Scientist: How does a binder grip a site that mixes polar side chains, exposed backbone and a few greasy surfaces, when water competes for every hydrogen bond? Our target is a histone acetyltransferase from Paenibacillus, possibly just one domain of it.

Its sequence is: MKERNVREIRVTDYHDIYLLNQDFNPNLYLFSEEKVKEKIEIITKKTKDMIFVCEENNEVIGYIHGSPYELLFSESLVNVLGFVVKERYRNQGVGSMLIERLEQWGKSHGFSGIKLLSHPSRIHAHRFYEQRGYMFTKDQKNFIKKFK

The starting design, a 93-residue minibinder, is: SLSDEEVLAVLKKLEGMSVEEIAAFVRELLEQNGGDEKAVVAYFKRVGGDPEQYKAVDAELTRLEKKKLKEGSLTPEEQAAYDNLFIMWAASQ

Folding the sequences together gives this model.
């Protein structure tokens, strides 16, 4: 459909990204608009990461964020760091458009595959990924230490 | 493949179906397609549908998943409904 388009993120998307992040998790403290803008600038100018957005009628309705994942002992992968679709646009093919675009980007840039994490409660999403050729590998505990 | 007129007729048929009726509809499509899930996914991608109806399907998948986790299993009827609803849900992704 010509109304929806997947493209690379632009710094000027920061307001829509801010709103998307609030829609995705309205009960958590999230970055201000200005902090989101700063993060887009950092990611796009200082990393090799790729962020694709899905746009409809000049509104960003979803995004996927992929980052090069290099290990000393395995092939290069694209690591999915964020994958968000605005609630009212879910279940309309937007998610597939975004992940397929990232897969195409990864393949064309010499990566061997995609790595993603999904919350253990998202059981039918896990089945969907498996049917698309993703292989479950392992569960991991996530630990964070904040520096004072 | 389905004409535009056939798609509209299918959409009208789906209108107002409960999640139980949808599961039965998908079961019949699978039988008609020799059990080919990919053909049925393609069917729903061609037909489209009401996003609110897909939200109801997603919610029912979640409900059954939580039930299985809490109770250890689903009945054969519930497992079949789950598998069929997943096919339609997957087409919307």
């Amino acid at each position: 459909m010509k109304e929806r388009n997947v493209r690379e993120i632009r710094v000027t998307d920061y307001h829509d990204i801010y709103l998307l992040n609030q829609d995705f998790n309205p009960n958590l403290y999230l970055f201000s608009e200005e902090k989101v803008k700063e993060k887009i600038e950092i990611i796009t100018k200082k990393t090799k990461d790729m962020i694709f957005v899905c746009e409809e009628n000049n509104e960003v309705i979803g995004y996927i964020h992929g980052s090069p994942y290099e290990l000393l002992f395995s092939e290069s992968l694209v690591n999915v760091l964020g994958f968000v679709v605005k609630e009212r646009y879910r279940n309309q093919g937007v998610g597939s458009m975004l992940i397929e675009r990232l897969e195409q980007w990864g393949k064309s840039h010499g990566f061997s595959g995609i790595k993603l994490l999904s919350h253990p409660s998202r059981i039918h999403a896990h089945r969907f990924y498996e049917q698309r050729g993703y292989m479950f590998t392992k569960d991991q505990k996530n630990f964070i230490k904040k520096f004072k | 493949s389905l004409s535009d007129e056939e798609v509209l007729a299918v959409l009208k048929k789906l209108e107002g179906m409960s999640v139980e009726e949808i599961a039965a509809f998908v079961r019949e499509l699978l039988e008609q397609n020799g059990g080919d899930e990919k053909a049925v996914v393609a069917y729903f991608k061609r037909v489209g549908g009401d996003p609110e109806q897909y939200k109801a399907v997603d919610a029912e998948l979640t409900r059954l998943e939580k039930k299985k986790l809490k109770e250890g299993s689903l009945t054969p009827e519930e497992q079949a409904a789950y598998d069929n609803l997943f096919i339609m849900w997957a087409a919307s992704q």

Colleague: The structures and binding effects are all computed, not measured, and may be mistaken. The binder docks mainly through helices 4 and 5 and its tail. From helix 4, Asp58, Leu61 and Glu65 meet target His124. From helix 5, Asp83 pairs with target Arg127, while Phe86 and Trp89 lie against target His124 and Phe128. The last two residues hydrogen-bond to the target's backbone.

Scientist: What happens with p.Lys55Glu, p.Asp83Asn and p.Phe86Leu?

Colleague: This mutant is predicted to be harmless but no gain, so the start remains the running best. Neutral Asn83 loses the salt bridge to target Arg127, Leu86 touches only that arginine, and Glu55 has no lasting contact. The binder shifts, losing some packing on target Asn91, Gln92 and His124 but bringing its own Asp58, Leu61 and Thr62 onto the arginine, which may compensate.

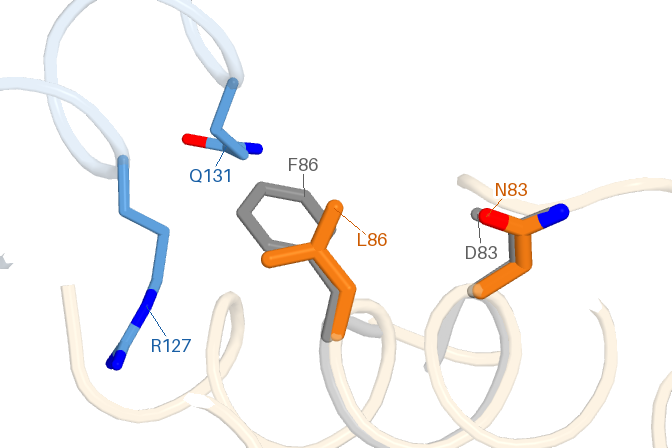
Swaps p.Phe86Leu and p.Asp83Asn, with the old binder laid onto the new pose, old side chains gray, new ones orange, and target Arg127 and Gln131 blue. Dashes in these pictures mark polar contacts in a single prediction; some don't hold up in repeat predictions, and the text doesn't count them.

Scientist: And p.Lys55Asn, p.Leu61His and p.Ala90Val?

Colleague: Together they are expected to hurt badly. Leu61 rested on target His124 and Ala90 on target Phe128, while Lys55 only grazed the surface. The mutant has no reliable docking arrangement. A more polar residue at 61 or extra bulk at 90 could spoil the fit, but neither is tested alone.

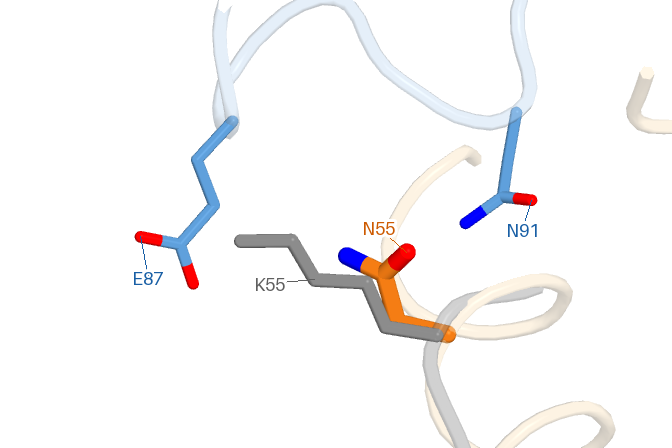
The p.Lys55Asn swap near target Glu87 and Asn91, with the mutant laid onto the earlier pose.

Scientist: What about p.Glu37Lys in helix 3, with p.Leu61Gln and p.Tyr82Phe?

Colleague: That is a far poorer predicted binder, and its placement is uncertain. Glu37 and Tyr82 had only glancing contacts, whereas Leu61 leaned on target His124. Glutamine may cover that ring less well than leucine, though the charge reversal or the lost hydroxyl could also matter.

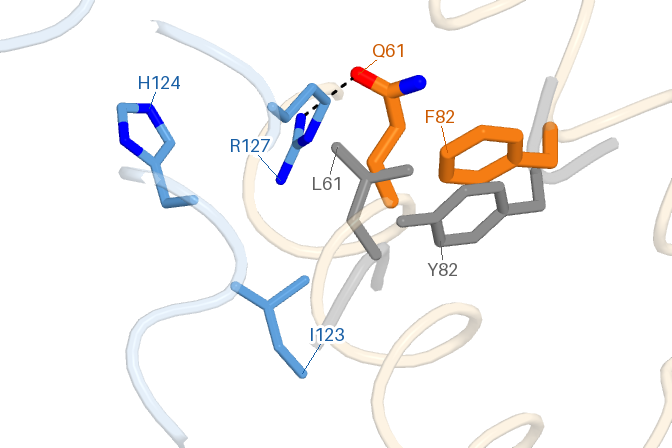
Swaps p.Tyr82Phe and p.Leu61Gln beside target Ile123, His124 and Arg127.

Scientist: How do p.Ala90Ile and p.Ser92Gln fare, both in helix 5?

Colleague: They are predicted to weaken binding sharply, leaving no trustworthy pose. Ala90 sat against target Phe128, and Ser92 touched target Asn91 while bonding, backbone to backbone, with target Gln92 and Gly93. Larger side chains may prevent such a close approach.

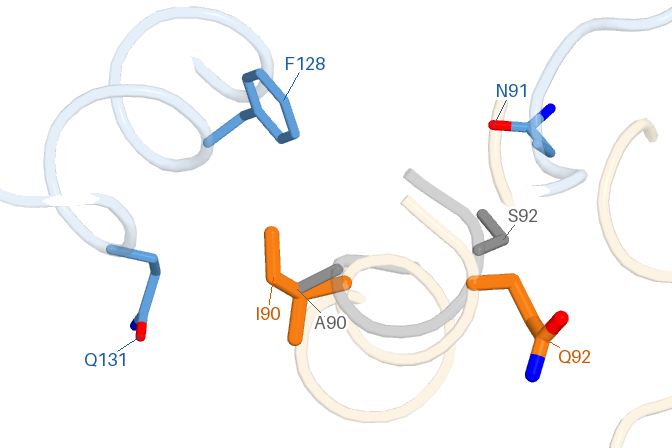
Swaps p.Ser92Gln and p.Ala90Ile with target Asn91, Phe128 and Gln131.

Scientist: What do p.Pro51Lys and p.Met88Ser do?

Colleague: The pair is predicted to be harmful. Pro51 in helix 4 lay against target Gln92, while Met88 in helix 5 had no regular partner on the target. Losing proline's rigidity or methionine's bulk might unsettle the binder, but the mutant cannot be placed well enough to tell.

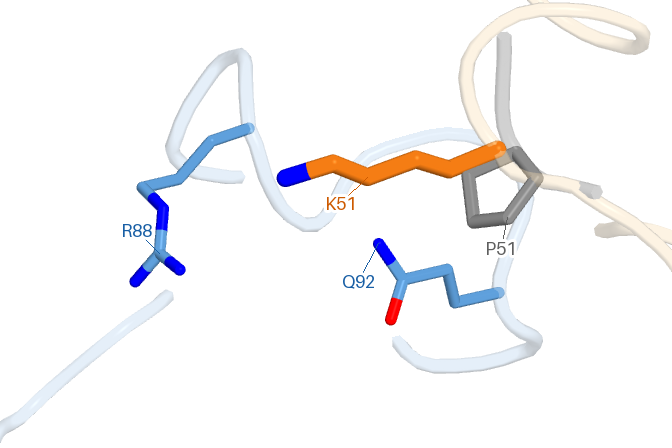
The p.Pro51Lys swap near target Arg88 and Gln92.

Scientist: And p.Val41Gln with p.Tyr54Asn?

Colleague: These are expected to help, and both enter the running best. In helix 3, Gln41 hydrogen-bonds to target Gln131, which valine did not engage. In helix 4, Asn54 keeps tyrosine's contact with target Asn91 and adds a hydrogen bond to its backbone. Ala90 comes away from target Phe128. Either new amide, or both, could explain the gain.

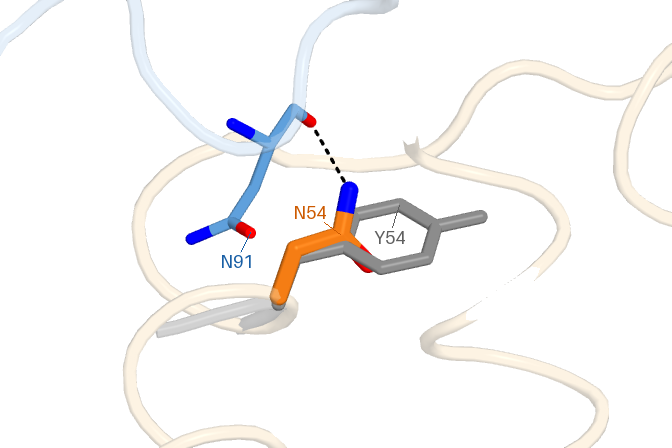
The p.Tyr54Asn swap beside target Asn91.

Scientist: What about p.Glu65Asp alone?

Colleague: It is predicted to strengthen binding and is carried forward. Aspartate keeps glutamate's packing and its hydrogen bonds to target His124, and adds one to the backbone of target Ile123. Elsewhere, Glu37 gains a salt bridge to target Arg127, Lys68 meets target Ile123, and Leu69 meets target Ser121. Being one carbon shorter, the acid probably lets the binder sit closer.

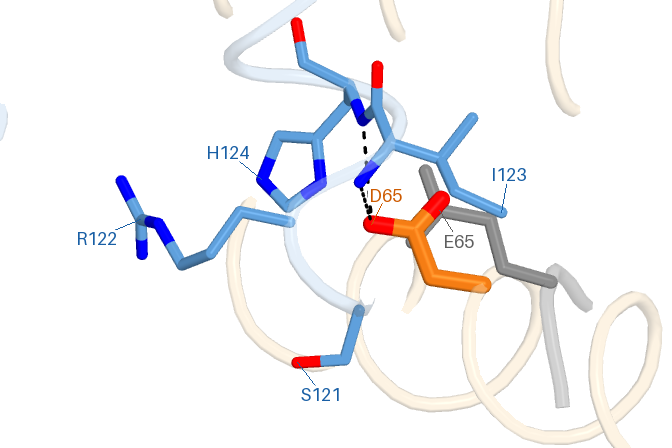
The p.Glu65Asp swap with target Ser121, Arg122, Ile123 and His124.

Scientist: How does that design take p.Glu37Lys and p.Lys68Val?

Colleague: It becomes a much poorer predicted binder. Glu37 paired with target Arg127 and hydrogen-bonded to target Gln131, whereas lysine puts a positive charge beside the arginine. Val68 in helix 4 still touches target Ile123, so repulsion is the likelier cause, although the swaps are not separated.

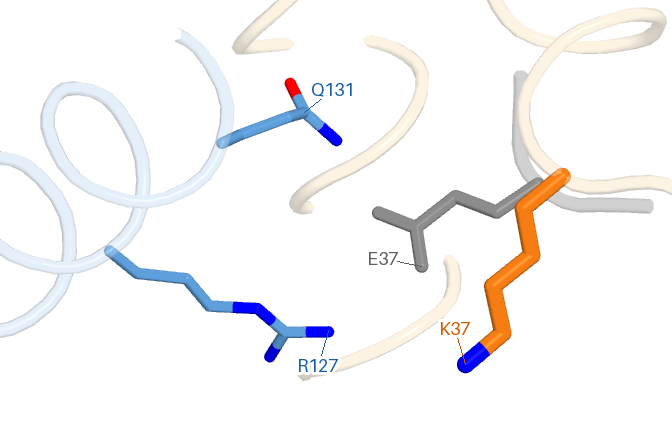
The p.Glu37Lys swap near target Arg127 and Gln131.

Scientist: And p.Glu60Gln with p.Asp65Glu, both in helix 4?

Colleague: They are predicted to be very harmful, and no dependable pose emerges. Glu60 had no stable target contact, while Asp65 held the backbone of target Ile123 and His124. Restoring the longer acid plausibly undoes that fit, but earlier designs docked with Glu65, so Gln60 may contribute.

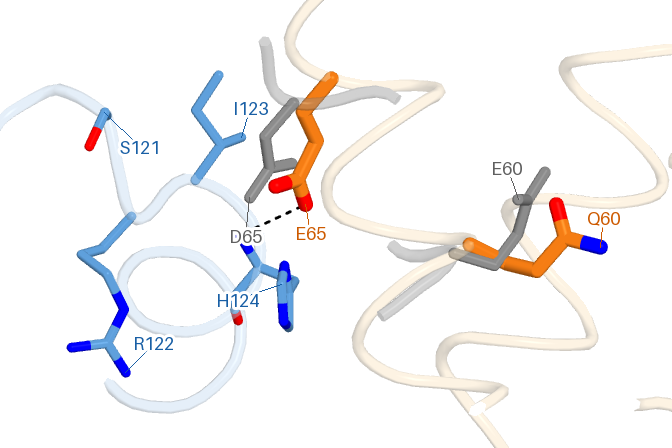
Swaps p.Asp65Glu and p.Glu60Gln, shown with target Ser121 through His124.

Scientist: What comes of p.Glu37His, p.Pro51Ser and p.Asn54Gly?

Colleague: This set is expected to hurt greatly. His37 loses glutamate's links to target Arg127 and Gln131, Gly54 loses the backbone hydrogen bond to target Asn91, and Ser51 gives up a faint contact. Lys55 also loses the salt bridge it makes to target Glu87 in the running best. A new bond from Asp58 to target Asn91 apparently cannot make up for all this.

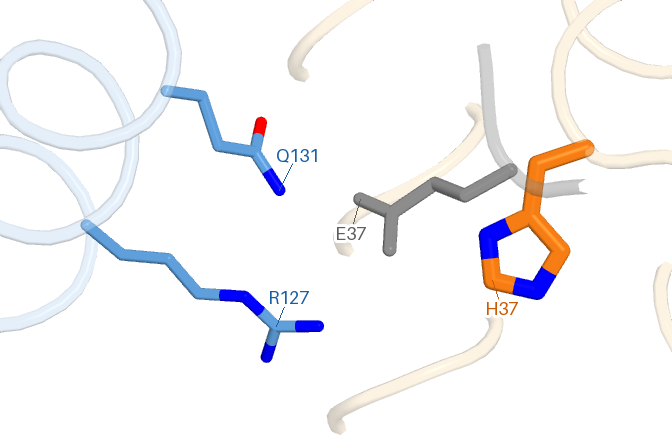
The p.Glu37His swap near target Arg127 and Gln131.

Scientist: What does p.Lys70Arg do?

Colleague: It is predicted to make no real difference and is not kept. Both side chains are positive, and neither engages the target consistently from this spot in helix 4.

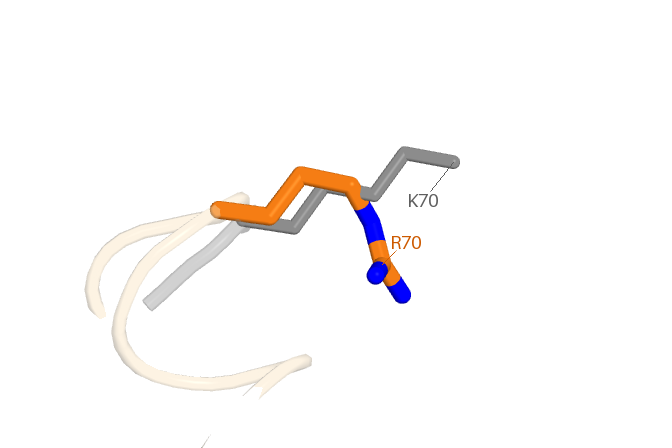
The p.Lys70Arg swap, with no target residue near enough to draw.

Scientist: And p.Asp65Tyr?

Colleague: This swap is predicted to weaken binding severely. Aspartate's compact carboxylate suits the backbone at target Ile123 and His124, where a helix begins and amide groups typically need partners. A large, neutral ring probably cannot take that role, though the mutant's placement is too uncertain to show it.

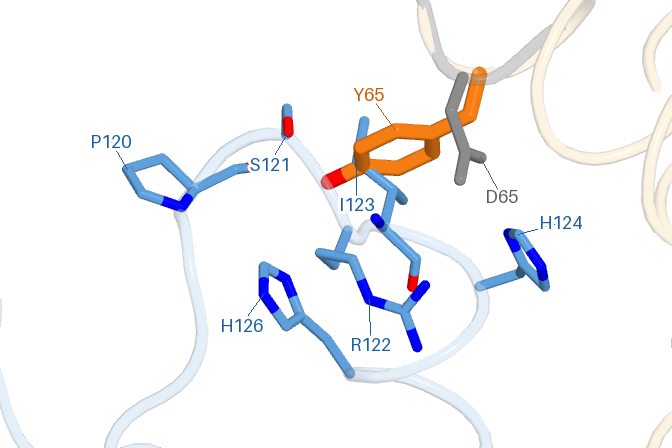
The p.Asp65Tyr swap near target Pro120 through His124 and His126, with the mutant laid onto the earlier pose.

Scientist: How about p.Asp65Val, p.Tyr82Glu and p.Phe86Val?

Colleague: The result is a far poorer predicted binder, with no settled pose. Valine's side chain cannot make Asp65's hydrogen bonds. In the running best, Tyr82 also bonds to the backbone of target His124, and Phe86 spans target His124, Arg127, Phe128 and Gln131. Disturbing any of these could be responsible.

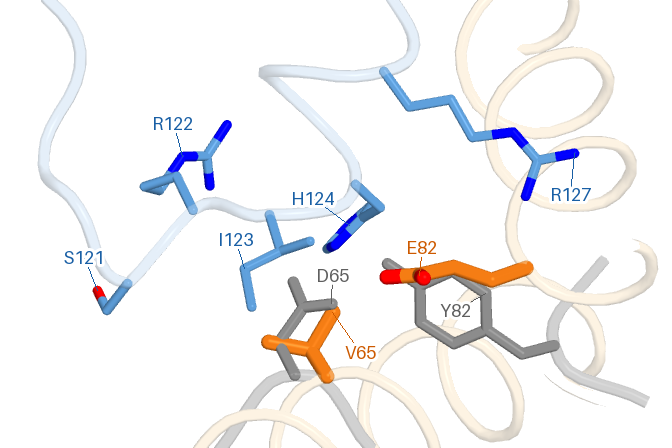
Swaps p.Asp65Val and p.Tyr82Glu near target Ser121 through His124 and Arg127, with the mutant laid onto the earlier pose.

Scientist: What of p.Asp83Trp, p.Phe86Asn and p.Ser92His, all in helix 5?

Colleague: They are expected to hurt a great deal. They remove an acid paired with target Arg127, trade Phe86's broad packing face for a small amide, and add bulk beside target Asn91. Each is a plausible cause, and there is no credible docked structure to distinguish them.

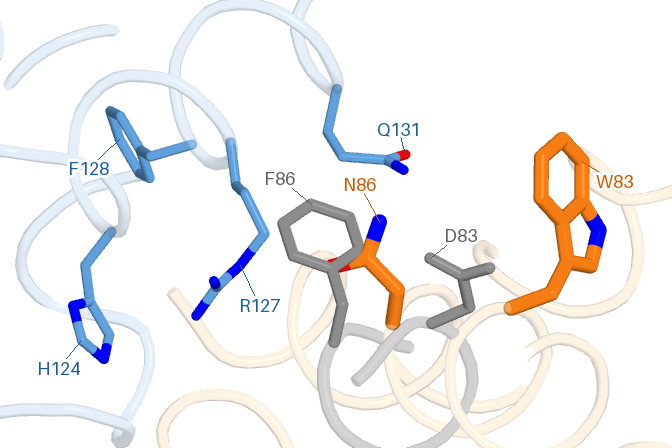
Swaps p.Phe86Asn and p.Asp83Trp with target His124, Arg127, Phe128 and Gln131.

Scientist: And p.Gln41Leu, p.Phe86Leu and p.Trp89Tyr?

Colleague: That combination is predicted to be highly harmful, and its docking is unresolved. Leucine cannot replace Gln41's hydrogen bond to target Gln131. Trp89 bonded to target Asn91 while covering target His124 and Phe128, a double role tyrosine may not fill. Leu86 was tolerated in the first mutant, so it need not be the cause.

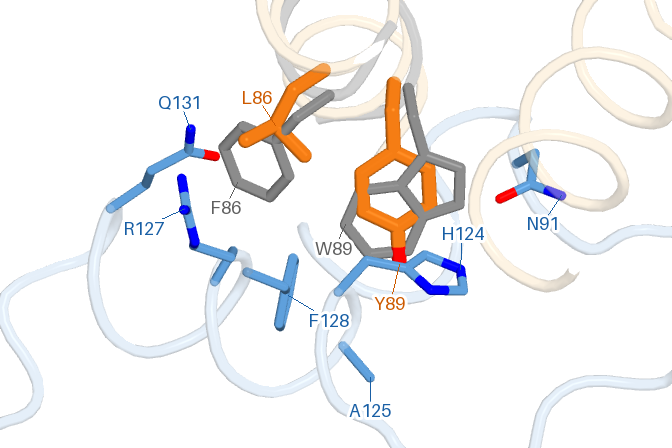
Swaps p.Trp89Tyr and p.Phe86Leu among target Asn91, His124, Arg127 and Phe128.

Scientist: What happens with p.Leu29Val, p.Val40Ala and p.Lys55Arg?

Colleague: This mutant is a better predicted binder and becomes the running best. Positions 29 and 40, in helices 2 and 3, have no persistent target contact before or after. Arg55 gives up lysine's salt bridge to target Glu87 and merely brushes target Asn91. The contacts do not explain the gain.

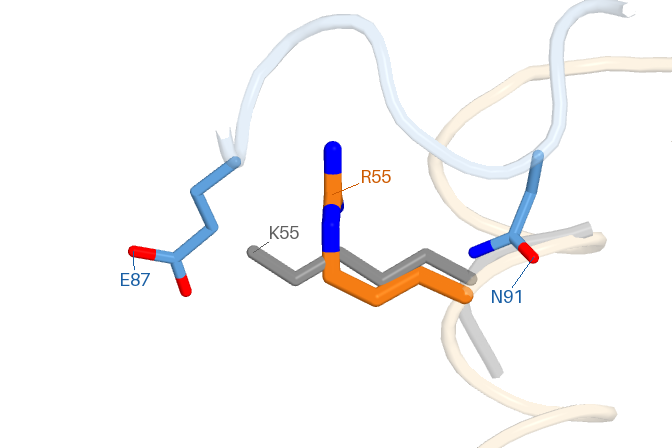
The p.Lys55Arg swap near target Glu87 and Asn91.

Scientist: How do p.Lys38Asp, p.Phe86Leu and p.Gln93Asn fare?

Colleague: They are predicted to weaken binding greatly, with no convincing pose. Lys38 in helix 3 had no steady partner on the target. Terminal Gln93 hydrogen-bonded to target Asn91, Gly93 and Ser96 and, like Phe86, rested on target Phe128. Shrinking both 86 and 93 may leave that ring poorly covered.

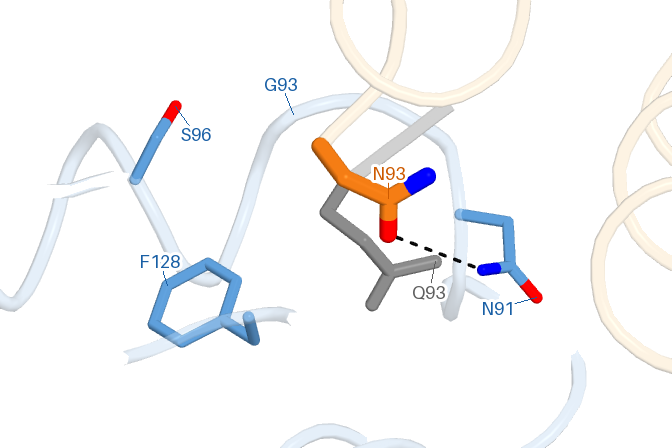
The p.Gln93Asn swap with target Asn91, Gly93, Ser96 and Phe128.

Scientist: And p.Asp58Thr?

Colleague: It is expected to hurt, so the running best stands. Aspartate hydrogen-bonded to target His124, whereas threonine bonds to target Asn91, against which the binder's Asn54 now packs. An acid facing the histidine seems worth more than those replacements.

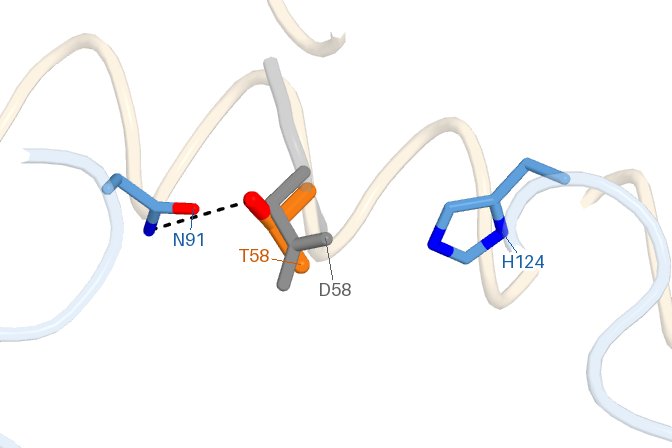
The p.Asp58Thr swap with target Asn91 and His124.

Scientist: Which design comes out best overall?

Colleague: The one carrying p.Leu29Val, p.Val40Ala, p.Val41Gln, p.Tyr54Asn, p.Lys55Arg and p.Glu65Asp. It is a far better predicted binder than the start, with a confidently modelled interface.

Its sequence is: SLSDEEVLAVLKKLEGMSVEEIAAFVREVLEQNGGDEKAAQAYFKRVGGDPEQNRAVDAELTRLDKKKLKEGSLTPEEQAAYDNLFIMWAASQ

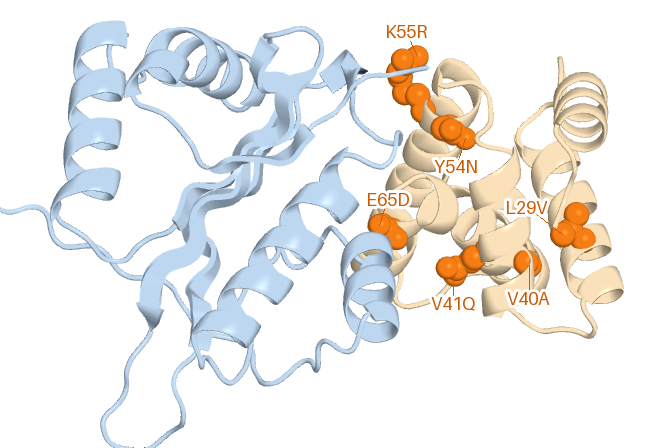
The whole final complex, with the target pale blue, the binder pale orange and side chains that differ from the start as orange spheres.

Scientist: So what does this target want from a binder?

Colleague: The predictions favor well-placed acids around an aromatic patch. The clearest evidence, from single swaps, supports a short acid at 65 for the backbone of target Ile123 and His124, and aspartate at 58 for that histidine. Glu37 and Asp83 complement target Arg127, and Gln41 offers an amide to target Gln131.

For packing, they favor aromatic Phe86 and Trp89 over target His124 and Phe128, with Leu61, Lys68 and Leu69 lining the target stretch from Ser121 to His124. Tyr82, small Ser92 and terminal Gln93 supply hydrogen bonds to the target's backbone. These preferences are less certain because they rest on modelled contacts and combined swaps, and one shifted pose tolerates losing both Asp83 and Phe86.

The predictions argue against a bulky residue at 65 or threonine at 58 and, more tentatively, against a positive charge at 37, polar replacements at 61, larger side chains at 90 and 92, and trimming several packing residues at once.